# Designing an antibody against ribosomal protein uL30

How does an antibody grip a surface where charged, aromatic and greasy side chains sit together? Burying the greasy ones is favorable, but stripping water from a charge has a cost. That is the problem posed by large ribosomal subunit protein uL30 from Acidithiobacillus.

Our target: MEVTMTDRVRVTLVRSLIGVTEKHRATVRGIGLRHTWHSVERDLTPELQGMLAKVPYLLRWEVIR

Our starting antibody Fv: VH: QVQLVQSGAEVKKPGSSVKVSCKASGYTLTGLFIHWVRQAPGQGLEWMGEILTGIELIDYNQRFKGRVTITADESTSTAYMELSSLRSEDTAVYYCAREEFLQSLYLDIWGQGTLVTVSS VL: DIVMTQTPLSLSVTPGQPASISCRSSQSYLASNGNSMLHWYLQKPGQSPQLLIYEVSKRFSGVPDRFSGSGSGTDFTLKISRVEAEDVGVYYCMQMMDSPYTFGQGTKLEIK

Folding the sequences together gives this model.
Amino acid sequence: MEVTMTDRVRVTLVRSLIGVTEKHRATVRGIGLRHTWHSVERDLTPELQGMLAKVPYLLRWEVIR
Amino acid sequence: QVQLVQSGAEVKKPGSSVKVSCKASGYTLTGLFIHWVRQAPGQGLEWMGEILTGIELIDYNQRFKGRVTITADESTSTAYMELSSLRSEDTAVYYCAREEFLQSLYLDIWGQGTLVTVSS
Amino acid sequence: DIVMTQTPLSLSVTPGQPASISCRSSQSYLASNGNSMLHWYLQKPGQSPQLLIYEVSKRFSGVPDRFSGSGSGTDFTLKISRVEAEDVGVYYCMQMMDSPYTFGQGTKLEIK
Repeated sequence: MEVTMTDRVRVTLVRSLIGVTEKHRATVRGIGLRHTWHSVERDLTPELQGMLAKVPYLLRWEVIR
Repeated sequence: QVQLVQSGAEVKKPGSSVKVSCKASGYTLTGLFIHWVRQAPGQGLEWMGEILTGIELIDYNQRFKGRVTITADESTSTAYMELSSLRSEDTAVYYCAREEFLQSLYLDIWGQGTLVTVSS
Repeated sequence: DIVMTQTPLSLSVTPGQPASISCRSSQSYLASNGNSMLHWYLQKPGQSPQLLIYEVSKRFSGVPDRFSGSGSGTDFTLKISRVEAEDVGVYYCMQMMDSPYTFGQGTKLEIK
């Protein structure tokens, strides 16, 4: 069994999606966030890093253990 | 080092419009939230709206929807708030304020305020 | 709209004595990480508001440690352990959890 060590992060949606482009809303949904002040915990993969970088104004995220 | 400098006081007649400017220095506006907050004489603070520069994402307090327009010009590092159909109750000091860039959730730097007086 | 209700609306305090200001929100707002975007501002006479406390209890840079914030749910408190002359002004709580963002009515602090 091969185990890849990646950081885990908690990602929070901190702004309303009203008035946000559909492209950015789709990115938020792809992270797994559906409503304001909802959080999800995810592995910080390169895919997630790319999504976080697209919509930094909508998110607050932090590394967790 | 970041400062917000607002345009000077204005006296307006009812029914007219006012446009207040807010110039940032020591920092670019791109990726910056600028908020507008007003304060009638002797009264509390009232949030009017915000703009995220760069993508022009704007949110208005519904109380002012239809009368307030918030814009920004990145080339001059200046945000604007225009309030139309002025009434006497719009007499207030109008502040712009910066939301902390990396946290985006509190107002850390405020302009000096612009007094707008609406009188007939 | 979330209504922020401050009590008292006015305080008169002898220098060196403590002061306490309450802020109640009409709705309970906690981020799923347990945090609230509840901030405290001071507006000194003739000045723009200045940030004192952010996220309930975190002191902003340069704010003296005699200022502290606490609370959760709907009830929040700003405390000044020993009031000084430069603390005069109007104190506002503010929520930035839900648009439109709203302030309390303000609490005027004066020196006896």

Every structure and binding effect here is computed, not measured. HC and LC mark the antibody's heavy and light chains, each numbered sequentially.

Round 1. Here's the takeaway for HC E50G+S104D: predicted binding holds about steady. One carboxylate leaves CDR-H2 and another enters CDR-H3. Neither version has a reliable pose on the target, and we keep the starting design.

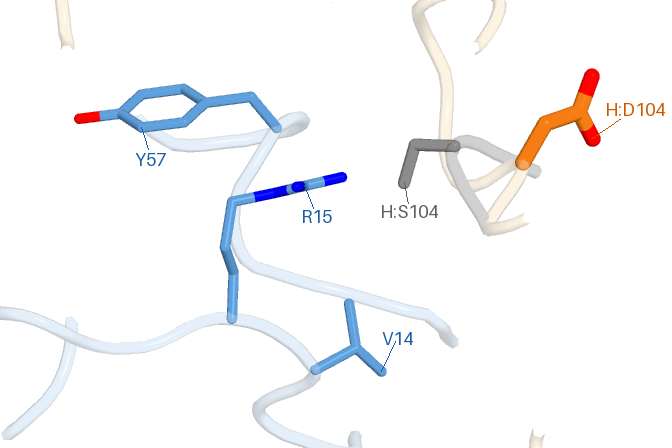
HC S104D near target Val14, Arg15 and Tyr57, with the old side chain gray, the new one orange and the target's residues blue. The close-ups each come from a single predicted structure, whose polar contacts are dashed; the text goes by what most predictions agree on, which may be fewer bonds.

Round 2. With LC A31W+M37F, the antibody's predicted hold loosens. Both edits add aromatic rings to CDR-L1, but without a dependable pose, contacts cannot tell us why.

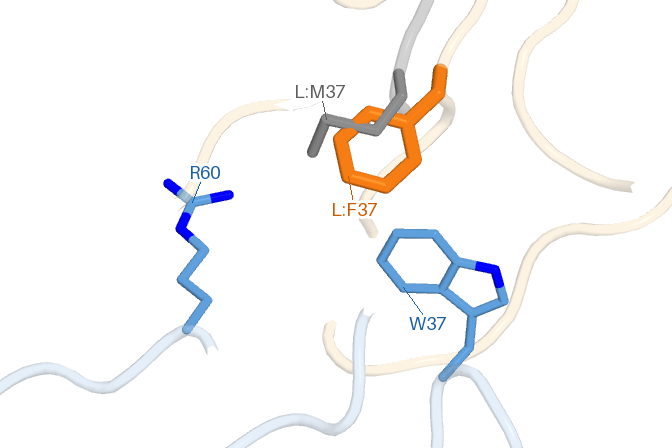
LC M37F beside target Trp37 and Arg60.

Round 3. Following LC M37Q+M97L, the antibody is expected to bind more weakly. Methionines give way to an amide in CDR-L1 and a branched hydrocarbon in CDR-L3. Placement remains too uncertain for an explanation, and the starting design stays.

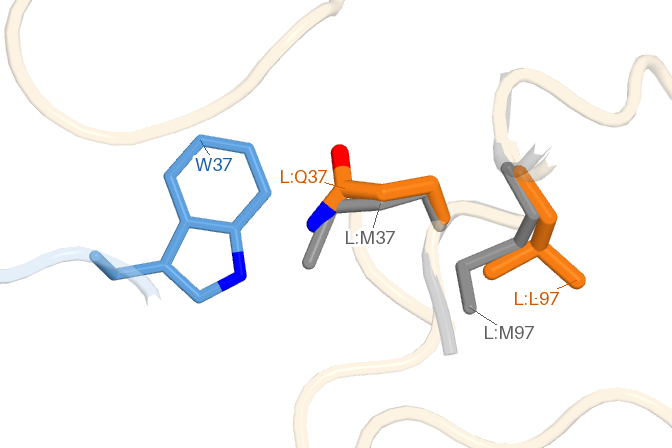
LC M37Q+M97L near target Trp37, with the old binder laid onto the new pose.

Round 4. If HC I55Y+L102I goes ahead, the best design so far is predicted to be outperformed. A credible pose emerges: HC Tyr55 in CDR-H2 rests against target Pro56 and Tyr57, and HC Ile102 in CDR-H3 meets that same tyrosine. Nonpolar packing plausibly anchors the antibody, though we cannot separate the edits. Both carry forward.

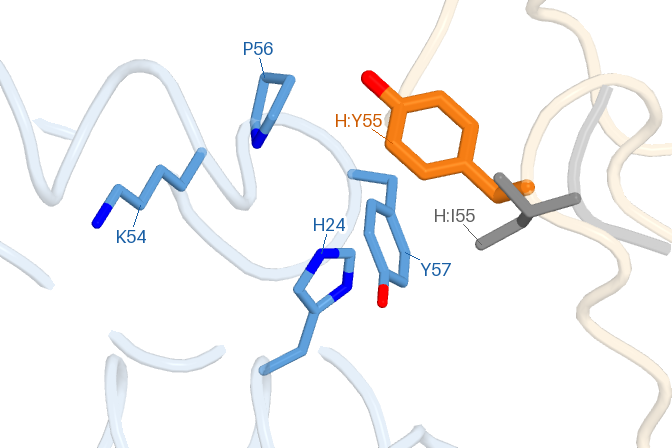
HC I55Y among target His24, Lys54, Pro56 and Tyr57.

Round 5. The takeaway for HC Q103P: predicted binding improves. In CDR-H3, proline gives up glutamine's hydrogen bond to the backbone of target Tyr57. It keeps the packing against target Val14 and Tyr57 and the backbone bond to target Arg60, and adds target Leu59. That packing, or a stiffer loop, may outweigh further losses: HC Tyr55 leaves target Pro56, and LC Tyr101 stops hydrogen-bonding to target Arg15. We keep the proline.

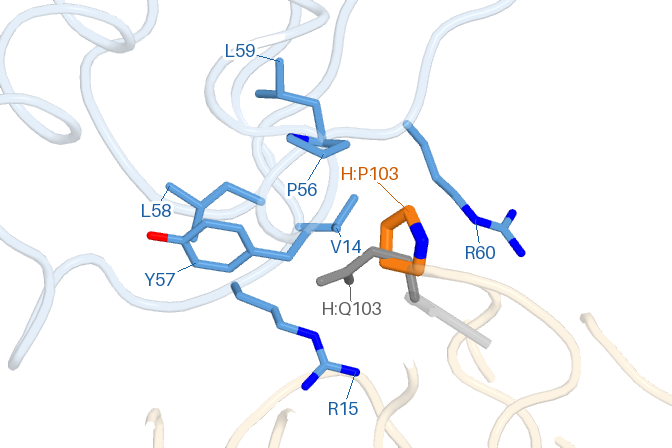
HC Q103P with target Val14, Tyr57, Leu59 and Arg60.

Round 6. With HC S104E + LC E55N, the modelled grip loosens sharply. Beforehand, target Arg60 has a backbone hydrogen bond with HC Ser104 and a salt bridge with LC Glu55 in CDR-L2. Afterward, there is no trustworthy pose. Neutralizing the arginine's partner is a likely cause, although the HC edit may contribute.

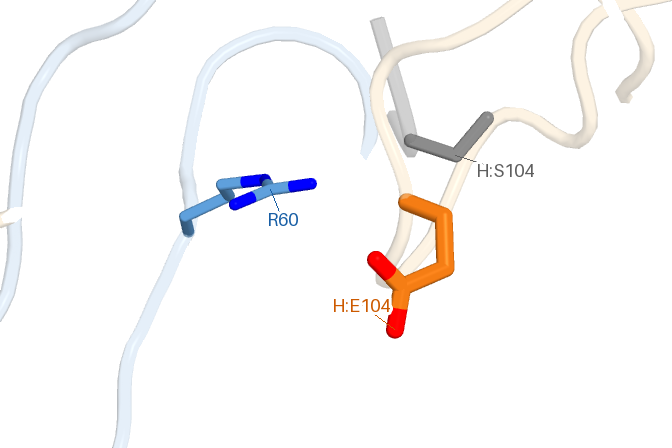
HC S104E near target Arg60, with the variant laid onto the earlier pose.

Round 7. Following HC L57I+P103D, predicted binding is far weaker. HC Leu57 in CDR-H2 and HC Pro103 both lean on target Tyr57, and their replacements leave no convincing pose. A carboxylate probably suits proline's greasy surroundings poorly, but isoleucine's different branching could matter too.

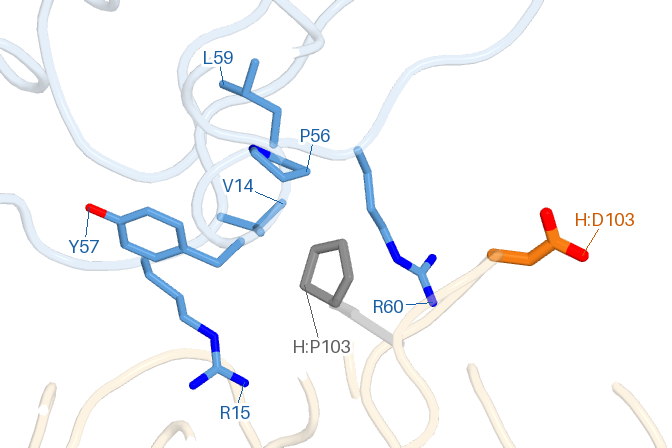
HC P103D near target Val14, Tyr57 and Leu59, with the variant laid onto the earlier pose.

Round 8. If we make HC I102N+P103R, the best design so far is expected to remain the better binder. Two nonpolar CDR-H3 residues touching target Tyr57 become polar, one of them charged, and the pose turns uncertain. This patch seems to prefer hydrocarbon.

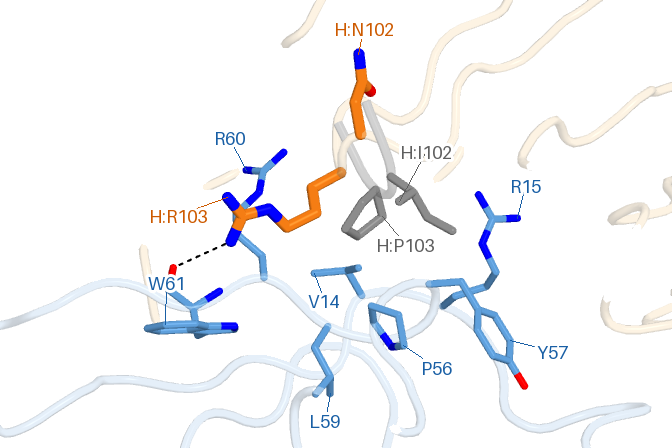
HC I102N+P103R with target Val14, Tyr57, Leu59 and Arg60.

Round 9. Here's the takeaway for HC T30S+L57F: computed binding improves. At HC position 57, leucine reaches only target Tyr57, whereas phenylalanine also covers target Arg15, Gly19 and Val20. The HC Tyr55 and LC Tyr101 contacts lost in round 5 return. HC position 30, in CDR-H1, makes no lasting contact either way, so the broad ring is an appealing but unproven explanation. We adopt both edits.

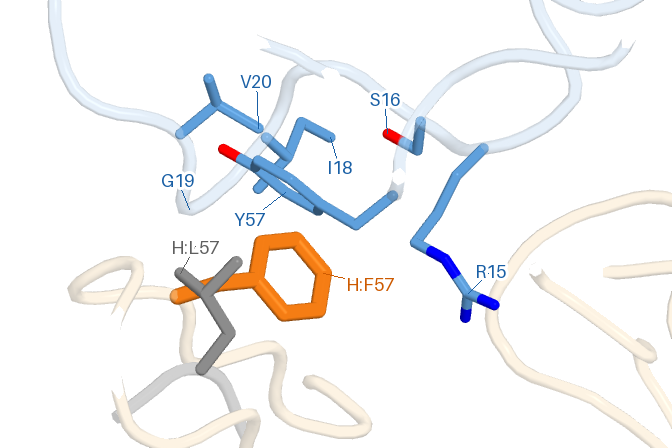
HC L57F against target Arg15, Gly19, Val20 and Tyr57.

Round 10. With HC E99G + LC N33D, the predicted hold becomes much looser. Glycine erases the salt bridge from CDR-H3 to target Arg15, while LC Asp33, at a previously disengaged position, only grazes target Arg10, Thr12 and Ser39. HC Phe57 also loses target Arg15, and target Arg60 loses its bond with HC Ser104 and sits near the like-charged LC Lys58. Poorer pairing of both arginines may explain the drop.

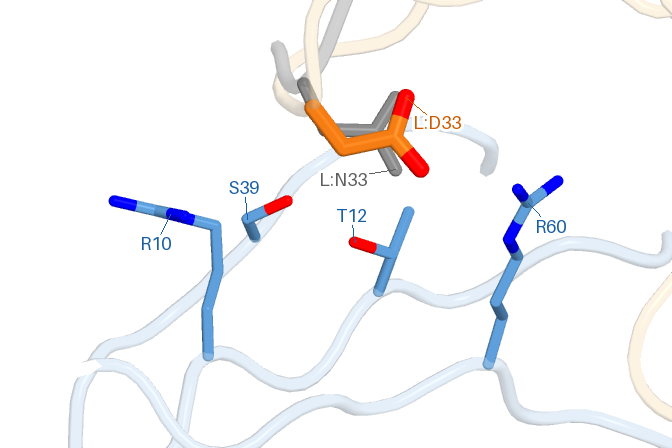
LC N33D near target Arg10, Thr12, Ser39 and Arg60.

Round 11. Following LC S32G+N35R, the antibody is predicted to bind far more weakly. LC Ser32 hydrogen-bonds to target Ser39, while LC Asn35 has no stable partner; the variant cannot be placed reliably. Losing the hydroxyl could hurt, as could adding positive charge to CDR-L1 near an arginine-bearing surface.

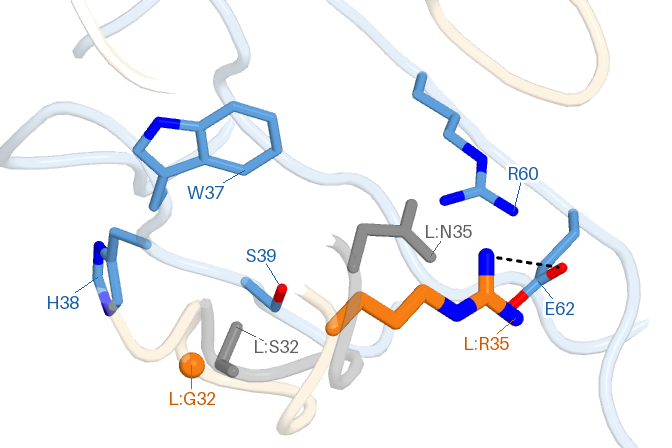
LC S32G+N35R with target Trp37, Ser39 and Arg60.

Round 12. If HC F57L + LC M37I goes ahead, the best design so far keeps its predicted lead. Leucine retains the ring's other contacts but loses target Arg15. Isoleucine retains methionine's contact with target Trp37 but loses target Arg60, as does the HC Pro103 backbone. HC Tyr55 trades target Pro56 for His24. Again, reduced contact with the arginines may be the cost.

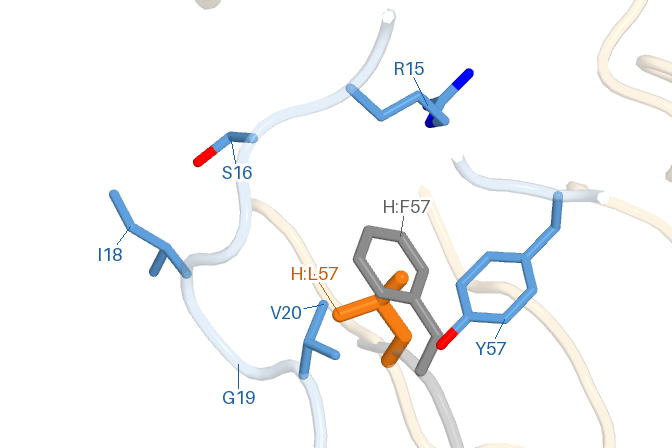
HC F57L beside target Arg15, Gly19, Val20 and Tyr57.

Round 13. The takeaway for HC P103R + LC S99T: predicted binding deteriorates. Arginine forfeits proline's packing and backbone bond and merely brushes target Arg60. HC Ser104 loses its bond there too, and HC Leu105 leaves target Trp37. LC position 99 in CDR-L3 skims target Ser16 either way, so a disturbed CDR-H3 is the suspected cause.

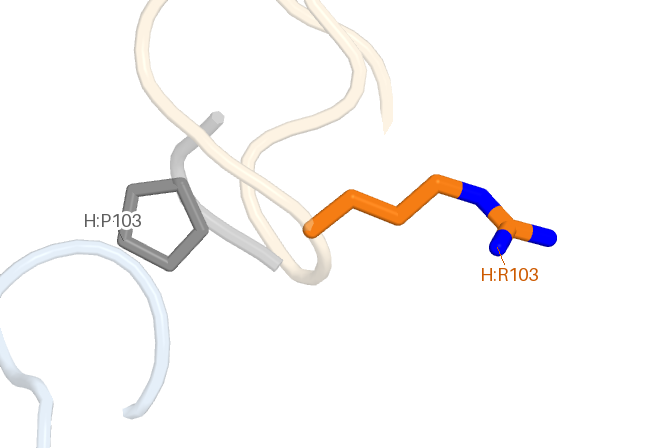
HC P103R, with the old binder laid onto the new pose and no target residue near enough to draw.

Round 14. With HC L52I + LC M37E, the modelled hold tightens. In CDR-H2, isoleucine keeps leucine's contact with target Tyr57 and adds target Arg15. Glutamate still lies against target Trp37, but turns methionine's packing against target Arg60 into a salt bridge. Together these gains apparently outweigh losing the LC Tyr101 hydrogen bond to target Arg15. Both edits stay.

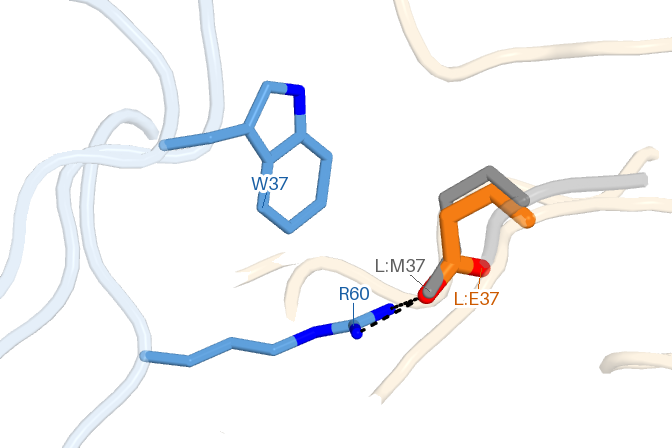
LC M37E with target Trp37 and Arg60.

Round 15. Following LC E37W, the antibody is expected to bind more weakly. The new ring touches target Trp37 and Arg60 but cannot form a salt bridge. Packing shifts elsewhere: HC Ile102 and Pro103 gain contacts, while HC Ile52, Phe101 and Leu105 lose some. This single edit suggests that charge pairing serves better here than bulk, and glutamate stays.

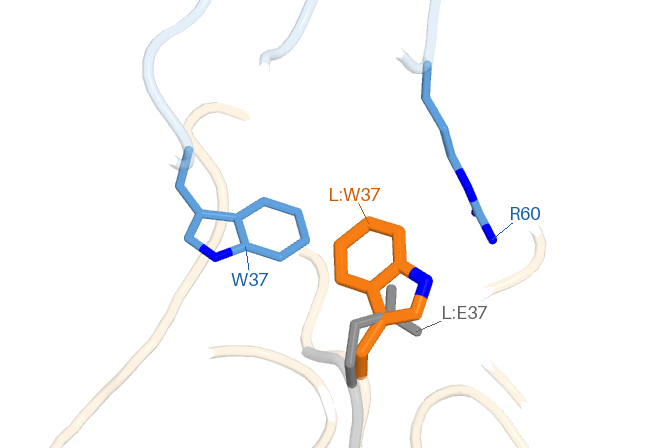
LC E37W with target Trp37 and Arg60.

The best design overall comes from round 14 and carries HC T30S+L52I+I55Y+L57F+L102I+Q103P + LC M37E. It is predicted to bind far better than the start, with moderate confidence in its interface.

Its sequence: VH: QVQLVQSGAEVKKPGSSVKVSCKASGYTLSGLFIHWVRQAPGQGLEWMGEIITGYEFIDYNQRFKGRVTITADESTSTAYMELSSLRSEDTAVYYCAREEFIPSLYLDIWGQGTLVTVSS VL: DIVMTQTPLSLSVTPGQPASISCRSSQSYLASNGNSELHWYLQKPGQSPQLLIYEVSKRFSGVPDRFSGSGSGTDFTLKISRVEAEDVGVYYCMQMMDSPYTFGQGTKLEIK

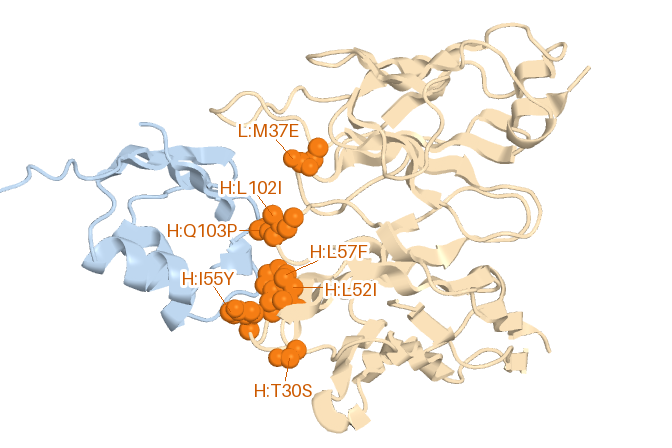
The final complex, with the target pale blue, the binder pale orange and side chains differing from the start as orange spheres.

So what does this target want? The predictions favor carboxylates facing its arginines: HC Glu50 and Glu99 for target Arg15, and LC Glu37 and Glu55 for target Arg60. Around target Pro56 and Tyr57, they favor aromatic and aliphatic cover from HC Phe33, Ile52, Tyr55, Phe57 and Phe101. They also favor HC Pro103 and Ser104, whose backbones bond to target Arg60, a hydroxyl at LC Ser32 for target Ser39, and nonpolar packing around target Trp37 from HC Leu105, LC Ala31 and LC Met97.

They discourage removing the acidic partners from an established interface, putting either charge at HC position 103, or shrinking HC Phe57. Most edits come in pairs, so the clearest single-position preferences are proline over glutamine at HC 103 and glutamate over tryptophan at LC 37.